Mutating a nanobody against a DUF4325 domain-containing protein

The target is a DUF4325 domain-containing protein from Hyphomicrobiales.

Target sequence: MTALSAHTGSLPKRNSAIDQVDVGRDFSKTTGGRYRKLGPFSGEQFRQEWLVPKMKSAIETGERFRVRIDTVSRSYQPSFLDEAFAGLVRDEGFSKPDVQRLLVIVSDEPRFQKYKALAESYINSVN

Starting nanobody, numbered sequentially along the chain: QVKLQESGGGLVQPGESLTLSCAVSVRDFIVNTMGWYRQAPGKQREMVASITSSGKTTYLDSVKGRFTVSRDNTKNTVKLQMNSLKPEDTAIYYCNAQIRLRDGAEAYWGQGTQVTVSS

Predicted starting complex, target first:
């Protein structure tokens, strides 16, 4: 198994080392708050423009997708994480089991592990 | 170097139309979502309209049906057609672009253009 875990690029598509969404590189290095109406780069915007399309594709294929969160230059607002990730269940109608199974939040940077955990906690807490 | 340049603001009467335009000067980088924000005196800046590189649009509820956002991906320009203007549309309008640089994505803002709808 071993060496496959170190694969930046060049491996088969099924290899989870390929990040399908990278927050800092694809969306914003300086993410905002909860809603579009409050400003750019909100959790609502990220959910609608980046996460929803990937969730729909993942449901069709059965294959997980990775969202890298440790490439931003500042701390995440908790409201951004809640709206972006828990909003998939709360507002977009995806089932919690599907989101938990198909969406993989990735951080290699230790200081961003708390944001991964927080986002996962928000998903788990949706009623 | 990234530069956003707005044009098309001005003074109009209620019911009239204006077209705002914004050109994004960037080389070798991807321009993702573009849009328009506005800020009236004493109010917070609010999103008016946005458009993704694939053409998906989002509008502030109070402008739906009156404003239309469009973009030309070849010229990296975004336009806001504002019809049936009302005094409450009076604001400084700002162009915004999400641009994917080599080291990550950033938001860029224009200097703003004044739209005044007199009564």
């Amino acid at each position: 198994m071993t060496a496959l875990s170190a694969h930046t690029g060049s491996l088969p598509k099924r290899n989870s080392a390929i990040d399908q969404v990278d927050v800092g590189r694809d969306f914003s290095k300086t993410t905002g708050g909860r809603y579009r109406k409050l400003g750019p780069f909100s959790g609502e915007q990220f959910r609608q423009e980046w996460l929803v399309p990937k969730m729909k594709s993942a449901i069709e294929t059965g294959e997980r997708f990775r969202v890298r969160i440790d490439t931003v230059s500042r701390s995440y607002q908790p409201s951004f994480l809640d709206e972006a990730f828990a909003g998939l269940v709360r507002d977009e109608g995806f089932s919690k089991p599907d989101v938990q199974r198909l969406l993989v939040i990735v951080s290699d940077e230790p200081r961003f592990q708390k944001y991964k955990a927080l986002a996962e906690s928000y998903i788990n807490s949706v009623n | 170097q990234v530069k956003l340049q707005e044009s098309g603001g001005g003074l109009v009467q209620p019911g009239e139309s204006l077209t705002l335009s914004c050109a994004v000067s960037v080389r070798d980088f991807i321009v993702n979502t573009m849009g328009w924000y506005r800020q009236a005196p004493g109010k917070q800046r609010e999103m008016v309209a946005s458009i993704t590189s694939s053409g998906k649009t989002t509008y502030l509820d109070s402008v739906k049906g009156r404003f239309t956002v469009s973009r030309d991906n070849t010229k990296n320009t975004v336009k806001l057609q504002m019809n049936s203007l009302k005094p409450e549309d009076t604001a400084i309008y700002y162009c915004n672009a999400q641009i994917r640089l080599r080291d990550g994505a950033e938001a860029y803002w224009g200097q703003g253009t004044q739209v005044t709808v007199s009564s």

All structures and outcomes here are computed, so every statement about binding is a prediction from a modeled interface, not a measurement.

Problem. The starting nanobody is the first parent. What does D103E, in CDR3, do to it?

Solution. The mutation is predicted to be helpful. The binder's Asp103 only grazes target Lys29, whereas Glu103 forms salt bridges with Arg25 and Lys29 and packs against Arg25. The pose shifts, and binder Gly104 and Ala105 gain backbone-to-backbone hydrogen bonds with target Arg25 and Phe27, respectively. The extra methylene probably brings the same negative charge within reach of the basic side chains. This candidate becomes the parent.

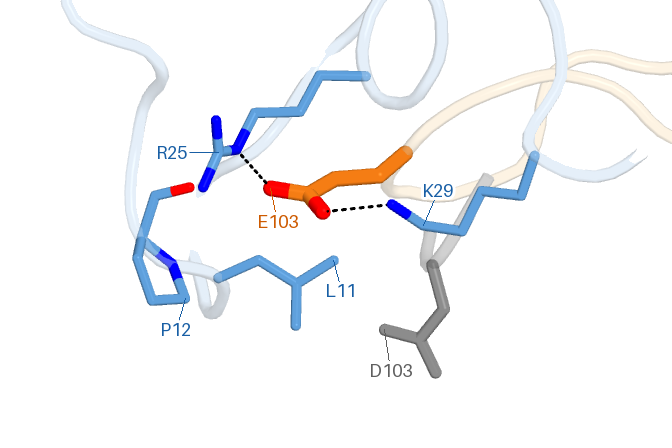
D103E near target Arg25 and Lys29, with the old binder laid onto the new pose, the old side chain gray, the new one orange and target residues blue. Only one of the repeated predictions is pictured each time, with dashes for its possible hydrogen bonds; a bond that most other predictions lack is treated as absent in the text.

Problem. How does the candidate with T52H, in CDR2, compare with this parent?

Solution. T52H is predicted to be very helpful. Threonine and histidine both pack against Glu49, on a target helix, so the contacts alone do not explain the size of the gain. The imidazole ring may simply cover that surface better. The parent now carries D103E/T52H.

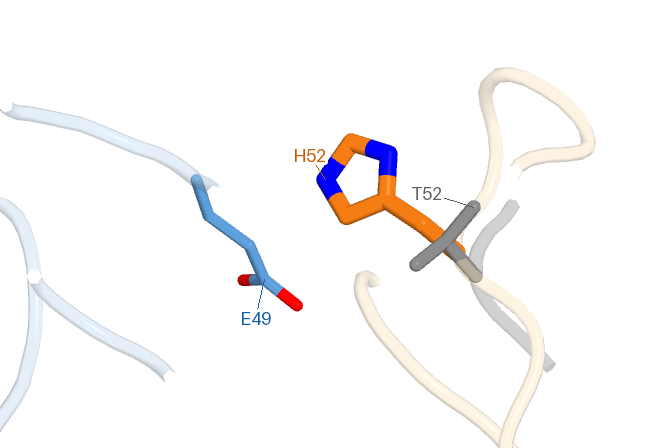
T52H beside target Glu49.

Problem. What follows from R100G, in CDR3?

Solution. This change is predicted to be harmful. The binder's Arg100 forms a salt bridge with target Asp26 and a hydrogen bond to the backbone of Arg25, while glycine keeps no stable contact. Losing a long, positive side chain opposite an acidic residue is the likely cost. Arg100 stays.

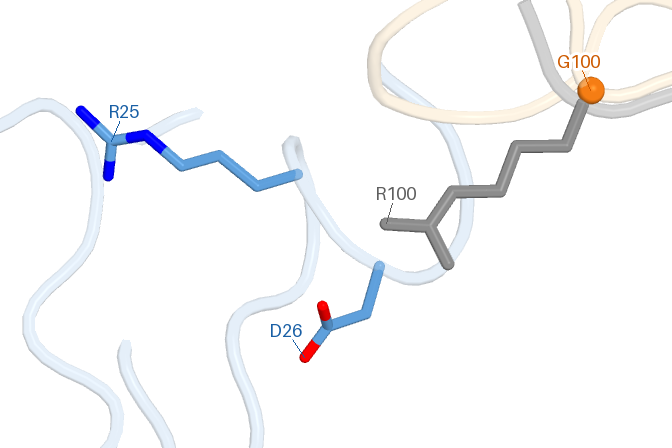
R100G with target Arg25 and Asp26.

Problem. How does a different ring in CDR2, H52Y, fare?

Solution. The prediction is that it is harmful. Tyr52 still packs against target Glu49 and adds hydrogen bonds to Glu49 and Arg36. However, binder Thr33 loses its hydrogen bond to Glu49, and binder Thr58 no longer packs against Arg36. The longer ring seems to make its contacts at its neighbors' expense, which suggests that histidine is nearer the ideal size than either threonine or tyrosine. The parent keeps His52.

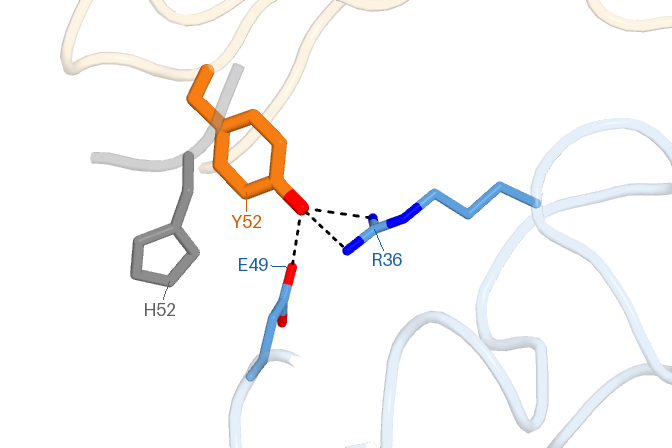
H52Y with target Arg36 and Glu49.

Problem. What is the effect of G104P, in CDR3?

Solution. Proline here is predicted to be very harmful. The binder's Gly104 hydrogen-bonds backbone to backbone with target Arg25, and with Pro104 the complex cannot be modeled reliably. Proline lacks an amide hydrogen and restricts the backbone, either of which could disrupt that pairing, though the uncertain pose cannot confirm it. Gly104 is retained.

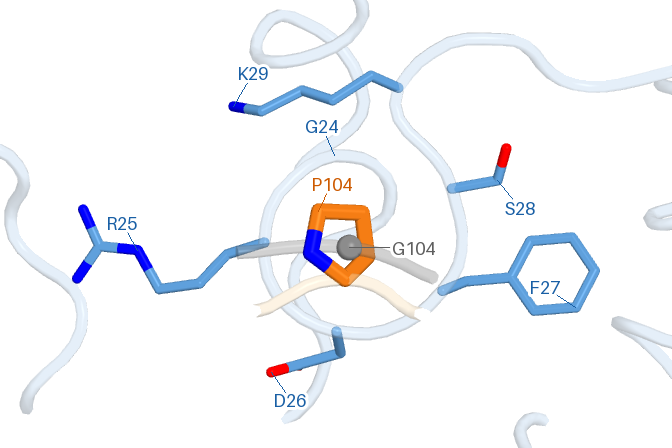
G104P alongside the target stretch from Gly24 to Lys29.

Problem. The next candidate has K56R, in CDR2. Does the choice of basic residue matter?

Solution. The swap is predicted to be harmless, with no real gain. The binder's Lys56 just brushes target Gln48, and Arg56 lies near the like charge of target Arg36. Neither appears to find a useful partner, and any repulsion seems too weak to matter. The parent is unchanged.

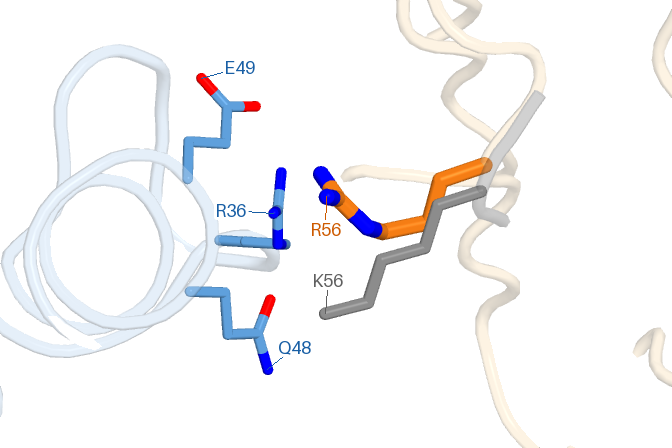
K56R near target Arg36, Gln48 and Glu49.

Problem. What happens with A107Y, in CDR3?

Solution. This mutation is predicted to be very harmful. The binder's Ala107 packs against Pro40 and Phe41 in a target loop, while the tyrosine candidate has no dependable pose. A plausible reading is that a methyl group fits this close contact and a large ring does not. Ala107 remains.

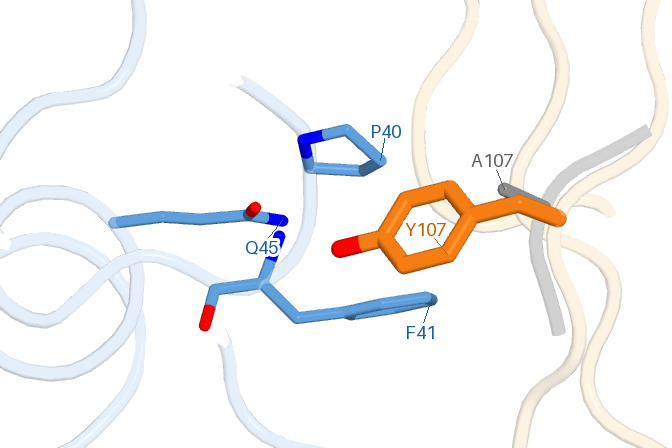
A107Y near target Pro40, Phe41 and Gln45, with the candidate laid onto the parent's pose.

Problem. How does E103Y, in CDR3, affect the parent?

Solution. It is predicted to be strongly harmful. The packing of Glu103 against target Arg25 and its salt bridges with Arg25 and Lys29 give way to glancing contacts between tyrosine and target Gly24, Arg25 and Lys29. Aromatic rings can pair with cations, but this one apparently cannot stand in for a carboxylate. The candidate is dropped.

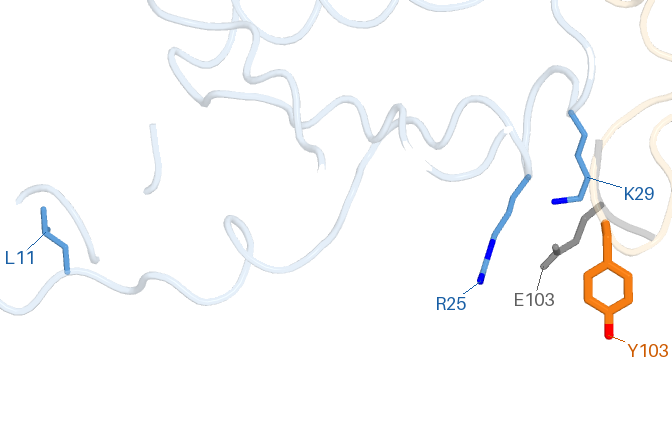
E103Y with target Leu11, Arg25 and Lys29.

Problem. What about a small polar residue at the same position, E103S?

Solution. Serine, too, is predicted to be very harmful. It makes only marginal contact with target Lys29, so the salt bridges are gone. Binder Gly104 and Ala105 also lose their backbone hydrogen bonds with target Arg25 and Phe27. Taken together, aspartate, tyrosine and serine suggest that position 103 needs both negative charge and reach. Glu103 stays in the parent.

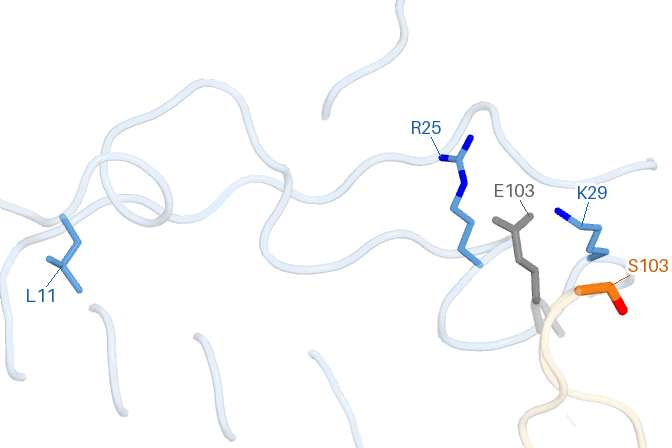
E103S with target Leu11, Arg25 and Lys29.

Problem. What does A107P do in CDR3?

Solution. A107P is predicted to be harmful, though less so than tyrosine. Proline packs against target Pro40 and Phe41 just as alanine does, so the contacts do not account for the decline. Its added bulk or constrained backbone may suit the site less well. The parent keeps alanine.

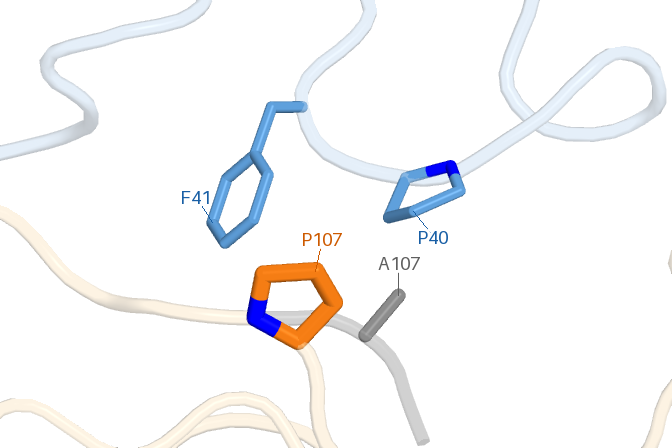
A107P against target Pro40 and Phe41.

Problem. How does the candidate with T58W, in CDR2, fare?

Solution. Tryptophan is predicted to be helpful. Both the old and the new side chain pack against target Arg36. The broad indole ring probably covers more of the arginine and may add a cation–π attraction that threonine cannot offer. This candidate, D103E/T52H/T58W, becomes the parent.

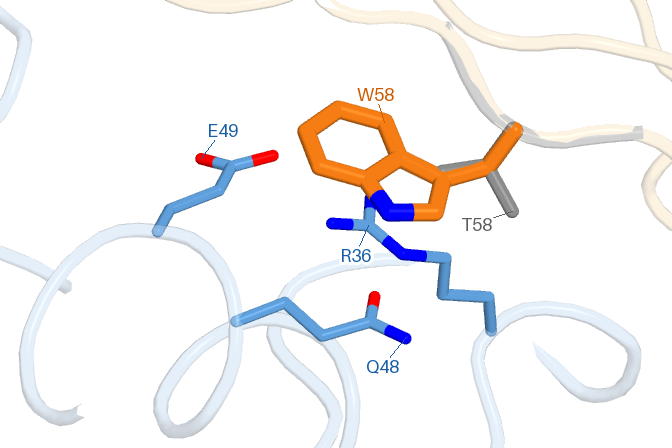
T58W near target Arg36, Gln48 and Glu49, with the old binder laid onto the new pose.

Problem. What comes of S53L, also in CDR2?

Solution. The mutation is predicted to be harmless but brings no benefit. Neither serine nor leucine holds a lasting contact with the target, so the added hydrophobic surface presumably has nothing to pack against. Ser53 is kept.

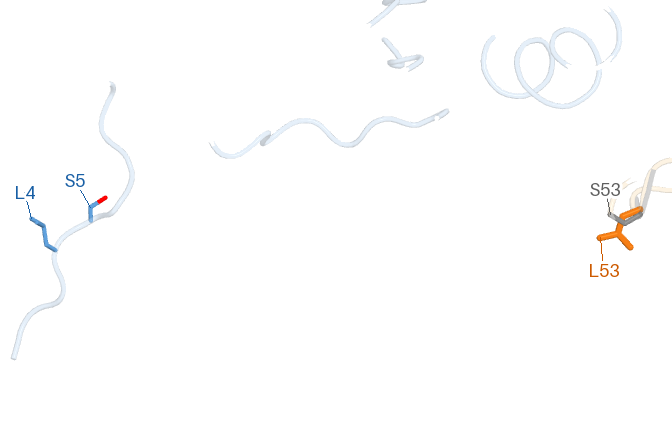
S53L near target Leu4 and Ser5.

Problem. How does E106Y, in CDR3, change the prediction?

Solution. It is predicted to be harmful. The binder's Glu106 scarcely reaches target Phe41, whereas Tyr106 packs against Lys29, and binder Ala105 gains packing against target Phe27. Elsewhere, binder Glu46 and Leu60 stop packing against target Lys37, and binder Arg100 loses its contact with Leu11. These losses appear to outweigh the local gains, and removing a negative charge may also contribute. The parent keeps Glu106.

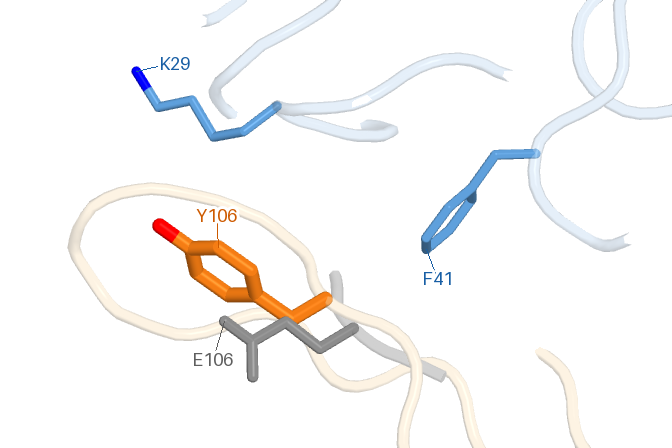
E106Y with target Lys29 and Phe41.

Problem. What is the effect of N32L, in CDR1?

Solution. The change is predicted to be harmless, leaving the design about level with the parent. Neither residue touches the target consistently. Binder Arg100 loses its packing against target Leu11, and binder Gly104 loses a backbone hydrogen bond with target Gly24, which suggests that these particular contacts contribute little. The mutation is not carried forward.

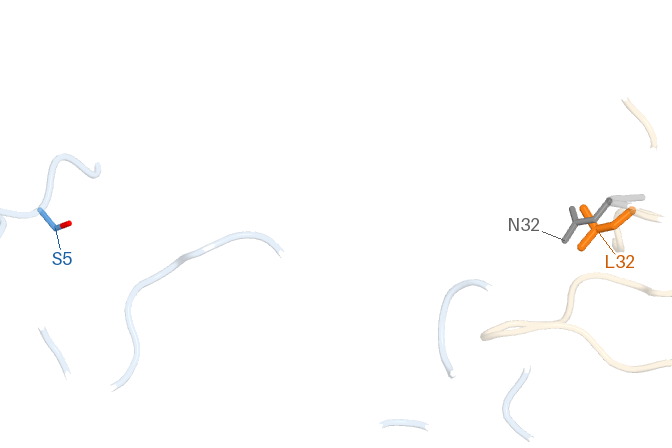
N32L near target Ser5.

Problem. What does L101V do in CDR3?

Solution. Valine is predicted to be harmless, and no improvement. The binder's Leu101 only skims target Leu11, and the shorter valine makes no stable contact. Binder Glu103 gains packing against target Lys29, while the same Arg100 and Gly104 contacts lapse as with N32L. The side chain at 101 seems peripheral, and the parent stands.

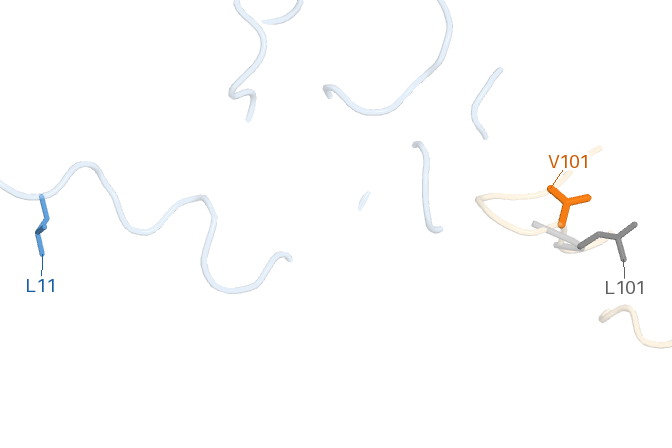
L101V near target Leu11.

Problem. How does N96D, at the base of CDR3, turn out?

Solution. This mutation is predicted to be harmless, making no appreciable difference. Neither asparagine nor aspartate has a persistent contact with the target, so the new charge probably lacks a partner. The parent keeps Asn96.

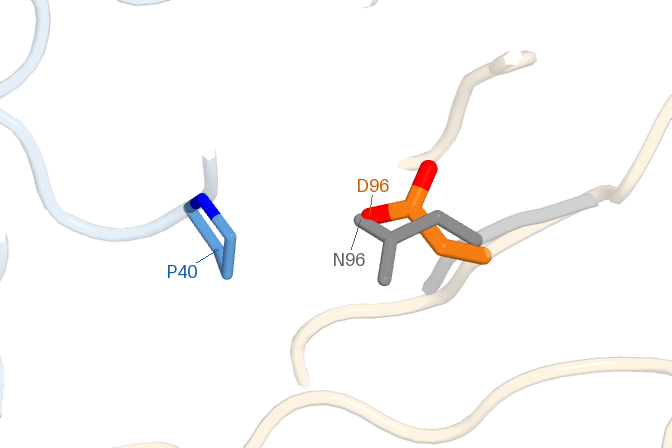
N96D near target Pro40.

The best design overall is D103E/T52H/T58W. It is predicted to be a large improvement on the starting nanobody, and its interface is modeled with confidence.

Final sequence: QVKLQESGGGLVQPGESLTLSCAVSVRDFIVNTMGWYRQAPGKQREMVASIHSSGKTWYLDSVKGRFTVSRDNTKNTVKLQMNSLKPEDTAIYYCNAQIRLREGAEAYWGQGTQVTVSS

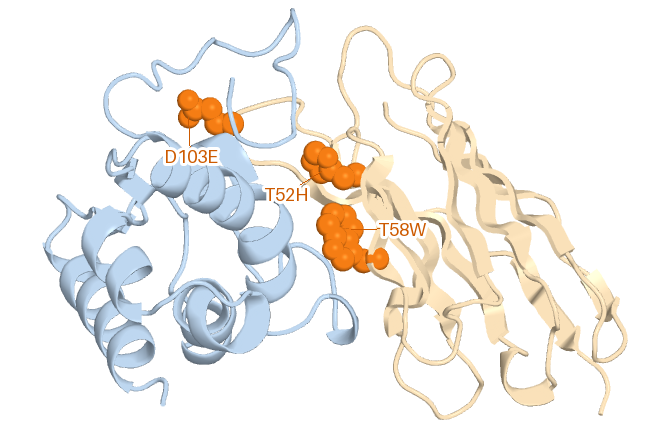
The whole final complex, with the target pale blue, the binder pale orange and the side chains that differ from the start shown as orange spheres.

What does this target want from a binder? In CDR3, the predictions favor matched charges and close backbone pairing: a long acidic side chain at 103 for target Arg25 and Lys29, and arginine at 100 for target Asp26. They favor glycine at 104, which together with Ala105 pairs with the target backbone at Gly24, Arg25 and Phe27, and a small alanine at 107 against target Pro40 and Phe41. In CDR2, they favor the compact ring of histidine at 52, which in the final model touches target Glu49 and Leu4, and a broad tryptophan at 58 against target Arg36.

Other modeled contacts are not tested by mutation. In CDR1, Phe29 and Ile30 pack against the target's N-terminal loop, and Thr33 hydrogen-bonds to target Glu49. In CDR3, Gln98 meets target Phe41 and Gln45. Framework residues Glu46, Met47 and Leu60 gather around target Lys37, while framework Tyr37 and Trp109 rest on target Pro40.

The predictions argue against proline at binder positions 104 and 107, tyrosine at 52, 103, 106 and 107, serine at 103 and glycine at 100. The substitutions tried at 32, 53, 56, 96 and 101 make little predicted difference. Above all, the predictions favor improving the fit at positions that already touch the target while preserving the contacts around them.